# Recognition of phage P2 GpU by a helical minibinder

The target is a phage P2 GpU protein from Desulfovibrionaceae, possibly a single domain of it. Its binding site consists of largely hydrophobic strand residues bordered by loops that carry nonpolar, polar and acidic side chains. An 85-residue minibinder meets this surface with its third and fourth helices.

Target sequence: MMYQGVLGTFFFTVTDAEVATFRDLKQQREIQFAEHKCVSGLPKVQHTGRNLDTLSLTAQLFPLTPLALTVDMRIDALRELAVLGEEVPLVLGLTYYGLYVLKSVEVQHRIFHNGVTMSAEIALNLTEYN

Starting binder sequence: SRIAELEALLKIAQEGGNEALYDVLDEIVKIYPDDKLVKHIIKLADIAAQYPPDSPAGRNYYSAWRNNVIALLKHRIEEEKAANN

All structures and effects here are computed predictions, and real binding may differ. Every replacement is made in the binder and judged against the working design, the best one so far.

## The hydrophobic strands and their borders

The first design changes leucine 37 to phenylalanine, tyrosine 61 to glutamate and alanine 71 to glutamate, and is expected to hurt greatly. In the starting binder, Leu37 on helix 3 rests against target Pro89, Val91 and Tyr96, while Tyr61 and Ala71 on helix 4 meet target Phe11 and Leu94, respectively. The variant has no reliable placement. Two charges facing nonpolar partners are a plausible cause, although the larger ring may contribute.

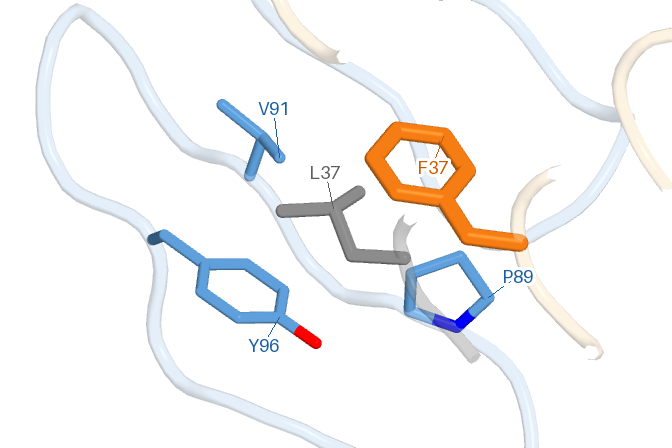
Leucine 37 to phenylalanine beside target Pro89, Val91 and Tyr96, with the old side chain gray, the new one orange and target residues blue. Here and below, any dashes link polar atoms that lie close in one sampled model; the text counts only contacts that most of the models share.

With alanine 71 to threonine and lysine 74 to isoleucine, the modelled interface deteriorates sharply. Binder Ala71 lies against target Leu94, which Lys74 only grazes, and no dependable complex remains after their replacement. Both new residues branch at the beta carbon, which may crowd this close approach or weaken helix 4.

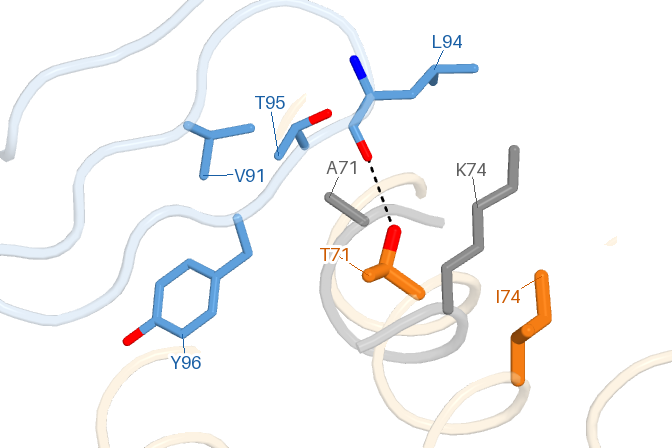
Alanine 71 to threonine and lysine 74 to isoleucine near target Val91, Leu94, Thr95 and Tyr96.

Changing lysine 36 to glutamine and asparagine 60 to tyrosine is expected to reduce affinity greatly. Binder Lys36 forms a salt bridge with target Glu87, and binder Asn60 touches target Phe11 and hydrogen-bonds to Thr13. The new contacts are uncertain, but glutamine lacks the charge, and tyrosine may be too large for the amide's place.

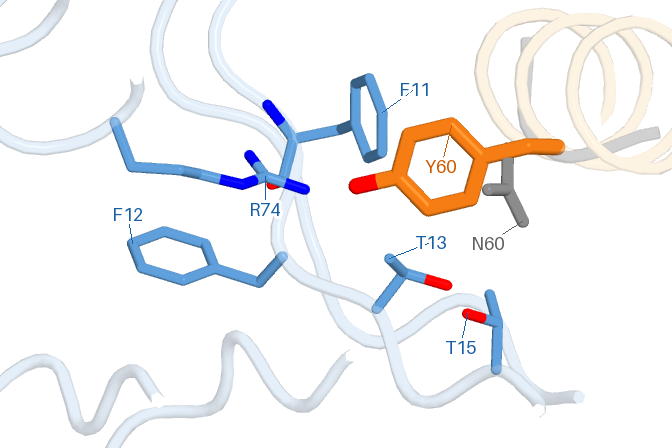
Asparagine 60 to tyrosine, overlaid on the earlier pose, near target Phe11, Thr13 and Thr15.

Asparagine 60 to tyrosine, tyrosine 61 to aspartate and asparagine 67 to serine together are expected to hurt badly. The original three line helix 4 and cover target Phe11, Tyr3 and Leu94. The variant cannot be placed with confidence, perhaps because smaller polar residues at 61 and 67 cover these groups poorly.

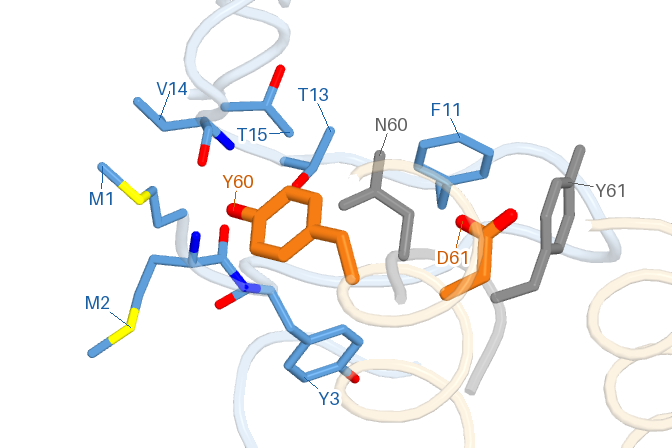
Asparagine 60 to tyrosine and tyrosine 61 to aspartate, overlaid on the earlier pose, near target Tyr3, Phe11 and Thr13.

The next design takes asparagine 60 to threonine and histidine 75 to valine, and the modelled interface deteriorates severely. No trustworthy arrangement emerges. Threonine may fall short of the hydrogen bond to target Thr13, and valine may miss target Tyr96, which the histidine touches. The starting sequence remains the working design.

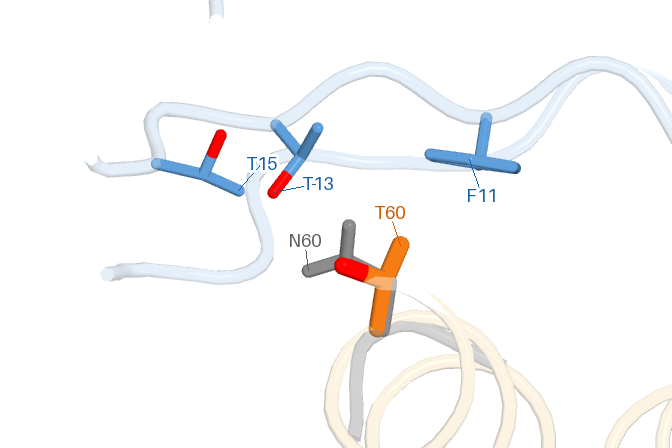
Asparagine 60 to threonine, overlaid on the earlier pose, beside target Phe11, Thr13 and Thr15.

## The surface around target Phe11

Replacing leucine 44 with aspartate and proline 56 with leucine is expected to enhance affinity. Position 44, on helix 3, shifts from target Thr9 to Phe11. On helix 4, Pro56 has no steady partner, whereas Leu56 reaches target Thr15. Binder Ile47 and Ala57 also gain contacts, and Asn60 bonds to the backbone of target Val14, though binder residues 37, 60 and 64 lose some packing. Aspartate is an unlikely partner for a phenyl ring, so the leucine may be the useful change, but neither is tested alone. Both are carried forward.

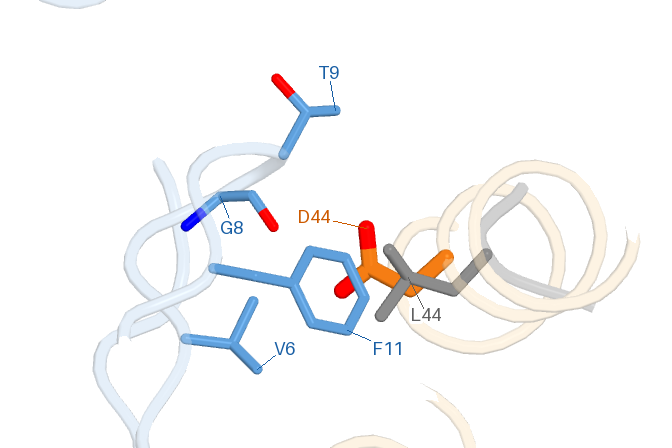
Leucine 44 to aspartate beside target Val6, Gly8, Thr9 and Phe11.

With histidine 40 to tyrosine, aspartate 44 to leucine and tryptophan 65 to phenylalanine, the modelled interface improves. On helix 3, His40 touches target Val88 and Pro89, and the larger Tyr40 spans both these and the loop residues Gly8 and Thr9. Binder Leu44 gives target Phe11 a nonpolar neighbour, while Phe65 gives up the tryptophan's faint contact with that ring. Broader packing plausibly explains the gain, amid several shifts in other contacts. All three enter the working design.

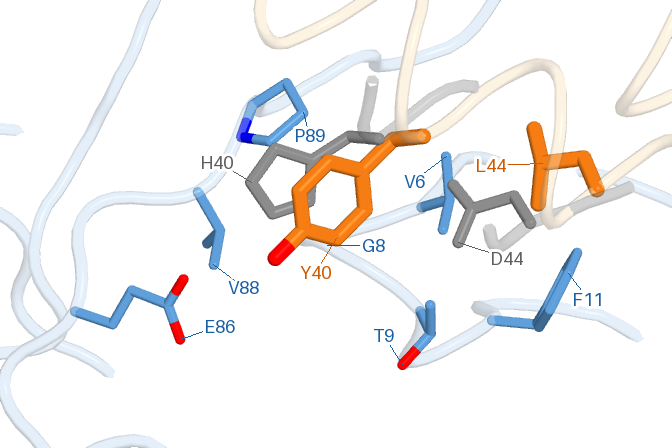
Histidine 40 to tyrosine and aspartate 44 to leucine among target Gly8, Thr9, Phe11, Val88 and Pro89.

Leucine 44 to isoleucine, paired with leucine 72 to phenylalanine, is expected to help. Position 44 stays against target Phe11, and position 72 has no lasting target contact before or after. Binder Tyr40 gains a hydrogen bond to target Glu86, while Asn60 loses one to target Thr13. This exchange does not clearly explain the result. Both replacements are kept.

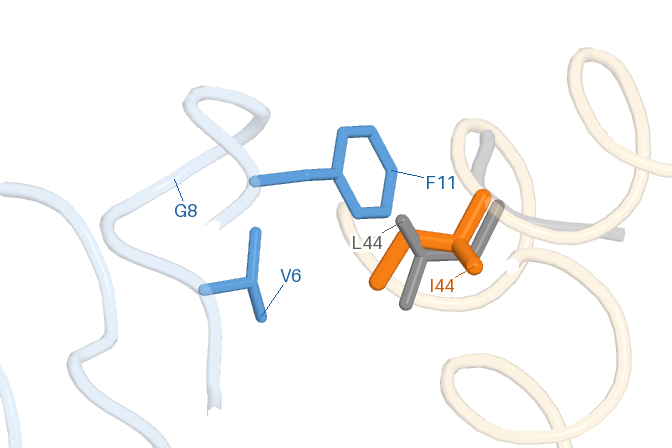
Leucine 44 to isoleucine beside target Val6, Gly8 and Phe11.

## Binder position 40 and the face of helix 4

A design with tyrosine 40 to leucine and tyrosine 61 to glutamate is expected to reduce affinity greatly. Leu40 touches only target Val6, giving up the ring's broad contact and hydrogen bond. Glu61 loses the tyrosine's hold on target Phe11 and Thr15, and the salt bridge from binder Lys36 to target Glu86 also disappears. Either missing ring could be responsible.

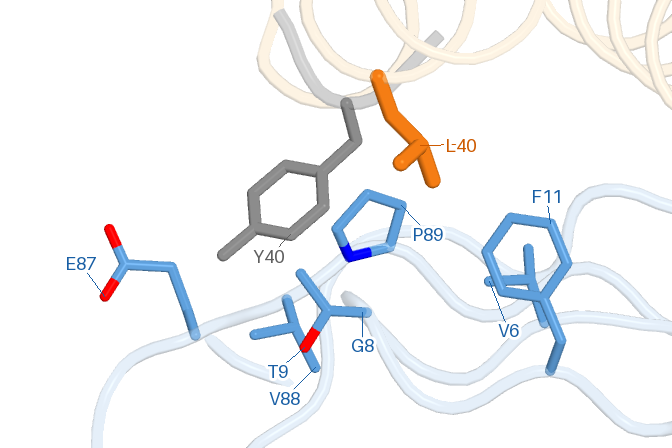
Tyrosine 40 to leucine near target Val6, Gly8, Thr9, Val88 and Pro89.

Tyrosine 40 to phenylalanine with alanine 71 to glutamine is expected to hurt severely. The binder finds no convincing position. Phenylalanine keeps the ring but lacks the hydroxyl that bonds to target Glu86, and glutamine may not fit where the alanine's methyl group nestles against target Leu94, Thr95 and Tyr96. The two effects cannot be separated.

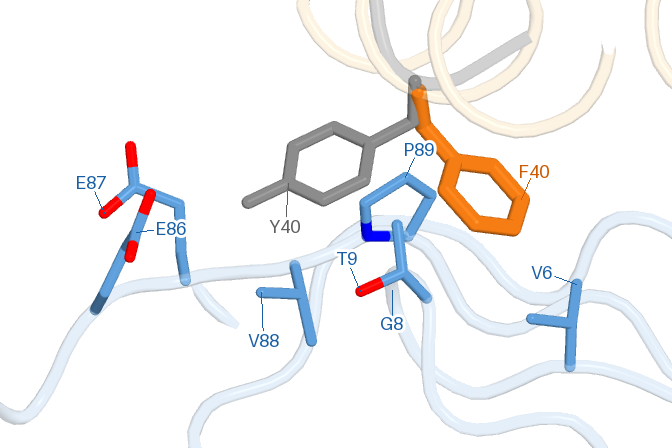
Tyrosine 40 to phenylalanine, overlaid on the earlier pose, near target Glu86, Val88 and Pro89.

After asparagine 67 to tryptophan and asparagine 68 to tyrosine, the modelled interface deteriorates greatly. Trp67 retains target Tyr3 and Leu94 and adds Gly5, Val6, Phe11 and Val91. Tyr68 trades a hydrogen bond to target Tyr3 and contact with Val91 for packing against Val6 and Phe11 and a bond to the Gly8 backbone. Yet binder Leu37, Ile47 and Leu56 all lose contacts, suggesting that the large rings gain locally by unsettling both helices.

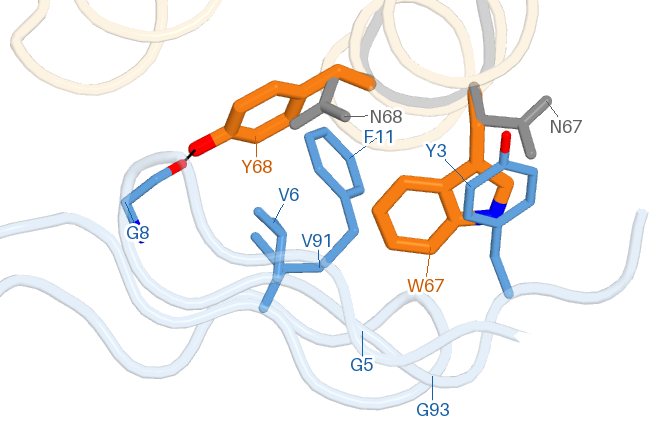
Asparagine 67 to tryptophan and asparagine 68 to tyrosine near target Tyr3, Val6 and Phe11, with the old binder overlaid on the new pose.

Combining tyrosine 40 to threonine with asparagine 67 to leucine is expected to reduce affinity steeply. Leu67 keeps target Tyr3 and Leu94 as partners, but Thr40 retains only target Pro89, and binder Lys36, Lys43 and Leu56 lose contacts too. The shortening at position 40 seems the likelier cause.

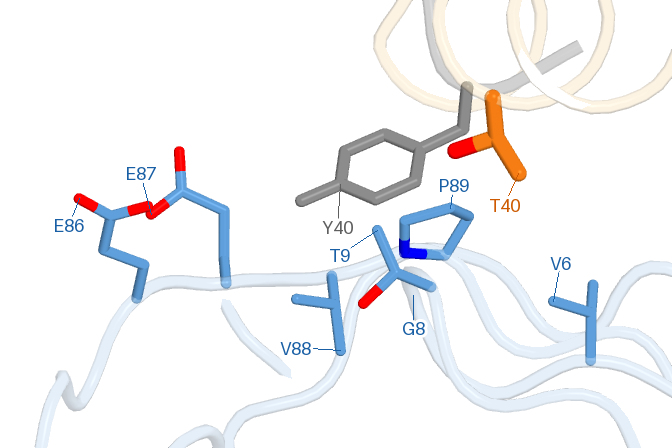
Tyrosine 40 to threonine near target Gly8, Thr9, Glu86 and Pro89.

Tyrosine 40 to valine and serine 63 to leucine are together expected to hurt greatly. Val40 likewise reaches only target Pro89, while Leu63 brushes target Met2 and Tyr3, doing little more than the serine. A small nonpolar residue apparently cannot stand in for the tyrosine.

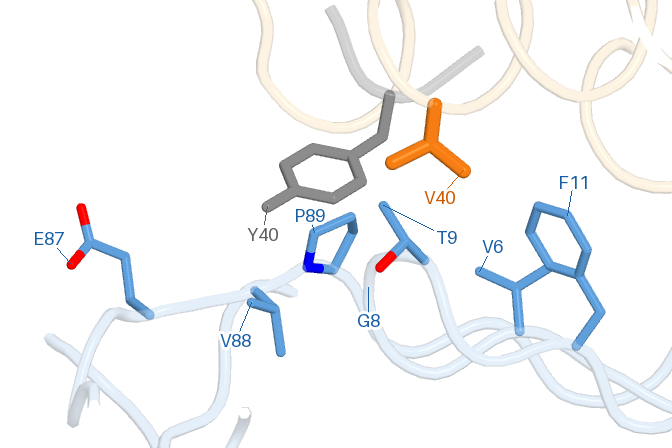
Tyrosine 40 to valine near target Gly8, Thr9, Val88 and Pro89.

When tyrosine 40 goes to arginine and asparagine 67 to tyrosine, the modelled interface deteriorates sharply. The binder docks differently, with Arg40 against target Leu94, away from the tyrosine's partners. Tyr67 keeps target Tyr3 but loses Leu94. Arginine could in principle pair with target Glu86, but no such bridge appears.

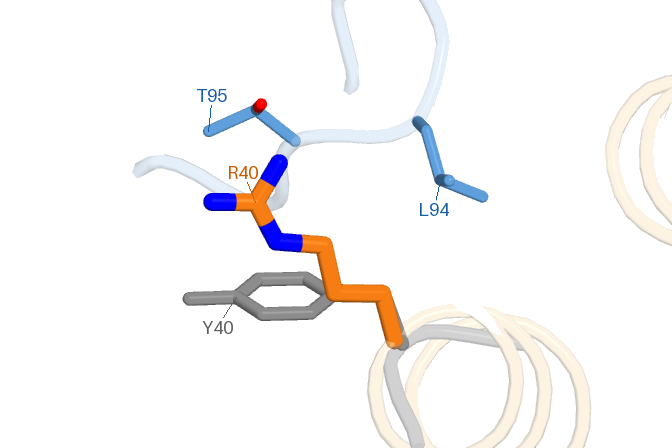
Tyrosine 40 to arginine near target Leu94 and Thr95, with the old binder overlaid on the new pose.

Changing tyrosine 40 to asparagine and alanine 71 to serine is expected to reduce affinity greatly. The binder again shifts: Asn40 hydrogen-bonds to the backbone of target Leu94, and Ser71 holds none of the alanine's contacts. Making both packing positions more polar may remove what sets the orientation.

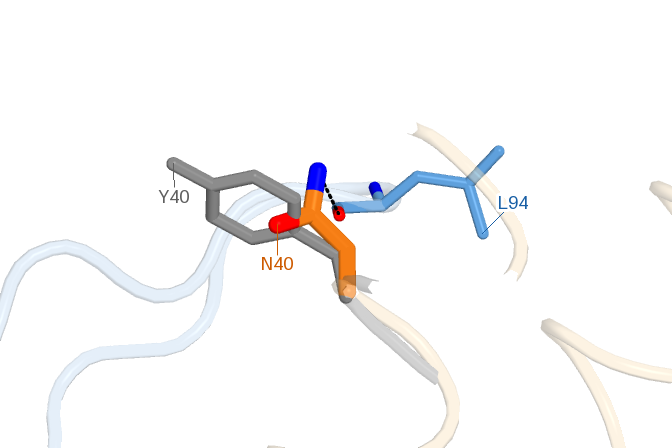
Tyrosine 40 to asparagine beside target Leu94, with the old binder overlaid on the new pose.

## The acidic edges of the site

A design combining lysine 36 to glycine, serine 63 to glutamate and alanine 71 to tyrosine is expected to hurt severely. No credible complex is predicted. Glycine cannot supply the lysine's salt bridges to target Glu86 and Glu87 or its packing against Leu99. Glutamate adds charge near target Tyr3, and tyrosine probably overfills the alanine's space.

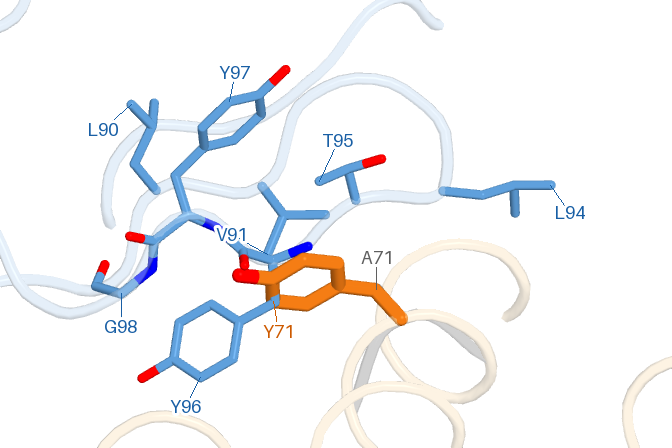
Alanine 71 to tyrosine, overlaid on the earlier pose, near target Val91, Leu94, Thr95 and Tyr96.

With isoleucine 44 to leucine, glutamine 50 to lysine and leucine 56 to glutamate, the modelled interface deteriorates, though less steeply. Position 44 still meets target Phe11, and position 50 remains without a steady partner. Glu56 keeps the leucine's contacts with target Thr15 and Asp16 and bonds to the Asp16 backbone, but brings two negative charges close together. That repulsion may outweigh the new bond. The hydrogen bond from binder Tyr40 to target Glu86 is also lost.

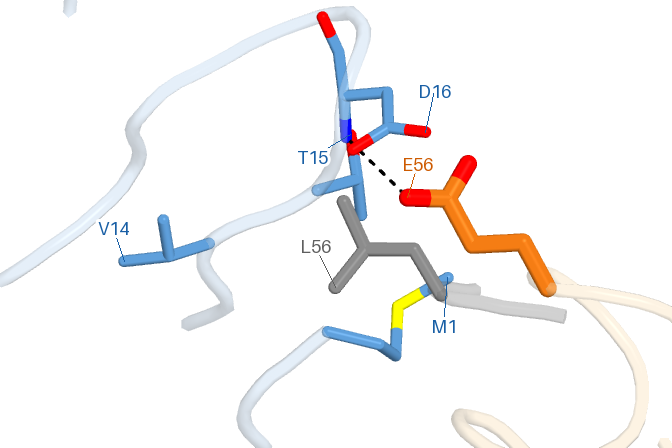
Leucine 56 to glutamate beside target Met1, Val14, Thr15 and Asp16.

## The interface as a whole

The best design is the one completed by leucine 44 to isoleucine and leucine 72 to phenylalanine. It also carries histidine 40 to tyrosine, proline 56 to leucine and tryptophan 65 to phenylalanine. Its modelled interface is far better than that of the start and is predicted with confidence.

Final binder sequence: SRIAELEALLKIAQEGGNEALYDVLDEIVKIYPDDKLVKYIIKIADIAAQYPPDSLAGRNYYSAFRNNVIAFLKHRIEEEKAANN

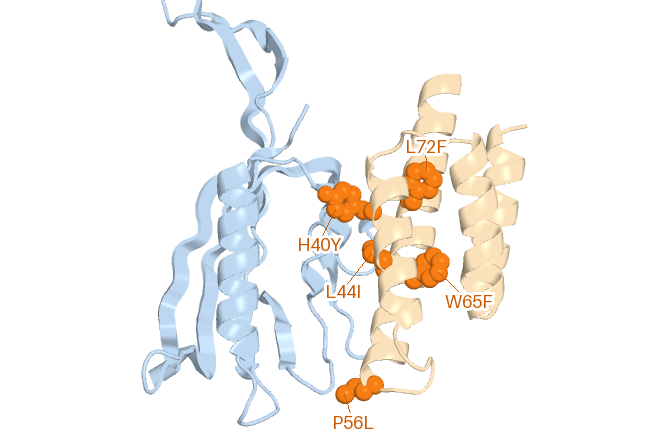
The final complex, with the target pale blue, the binder pale orange and side chains that differ from the start as orange spheres.

On helix 3, the predictions favor a tyrosine at 40, spanning target Gly8, Thr9, Val88 and Pro89 and bonding to Glu86. Around it they favor a lysine at 36 for the target's paired glutamates, a leucine at 37 for target Pro89, Val91 and Tyr96, and aliphatic residues at 44 and 47 for target Phe11.

On helix 4, they favor a leucine at 56 beside target Thr15 and Asp16, an aromatic ring at 61 against target Phe11, and compact asparagines at 60, 67 and 68 for hydrogen bonding and close packing. A small alanine at 71 and a histidine at 75 suit the target stretch from Leu94 to Tyr96.

The predictions disfavor replacing binder Tyr40, enlarging Ala71, putting acids at 56 or 61, and exchanging the interface asparagines for bulky rings. Because every design changes several residues at once, each of these preferences is an inference from combined replacements.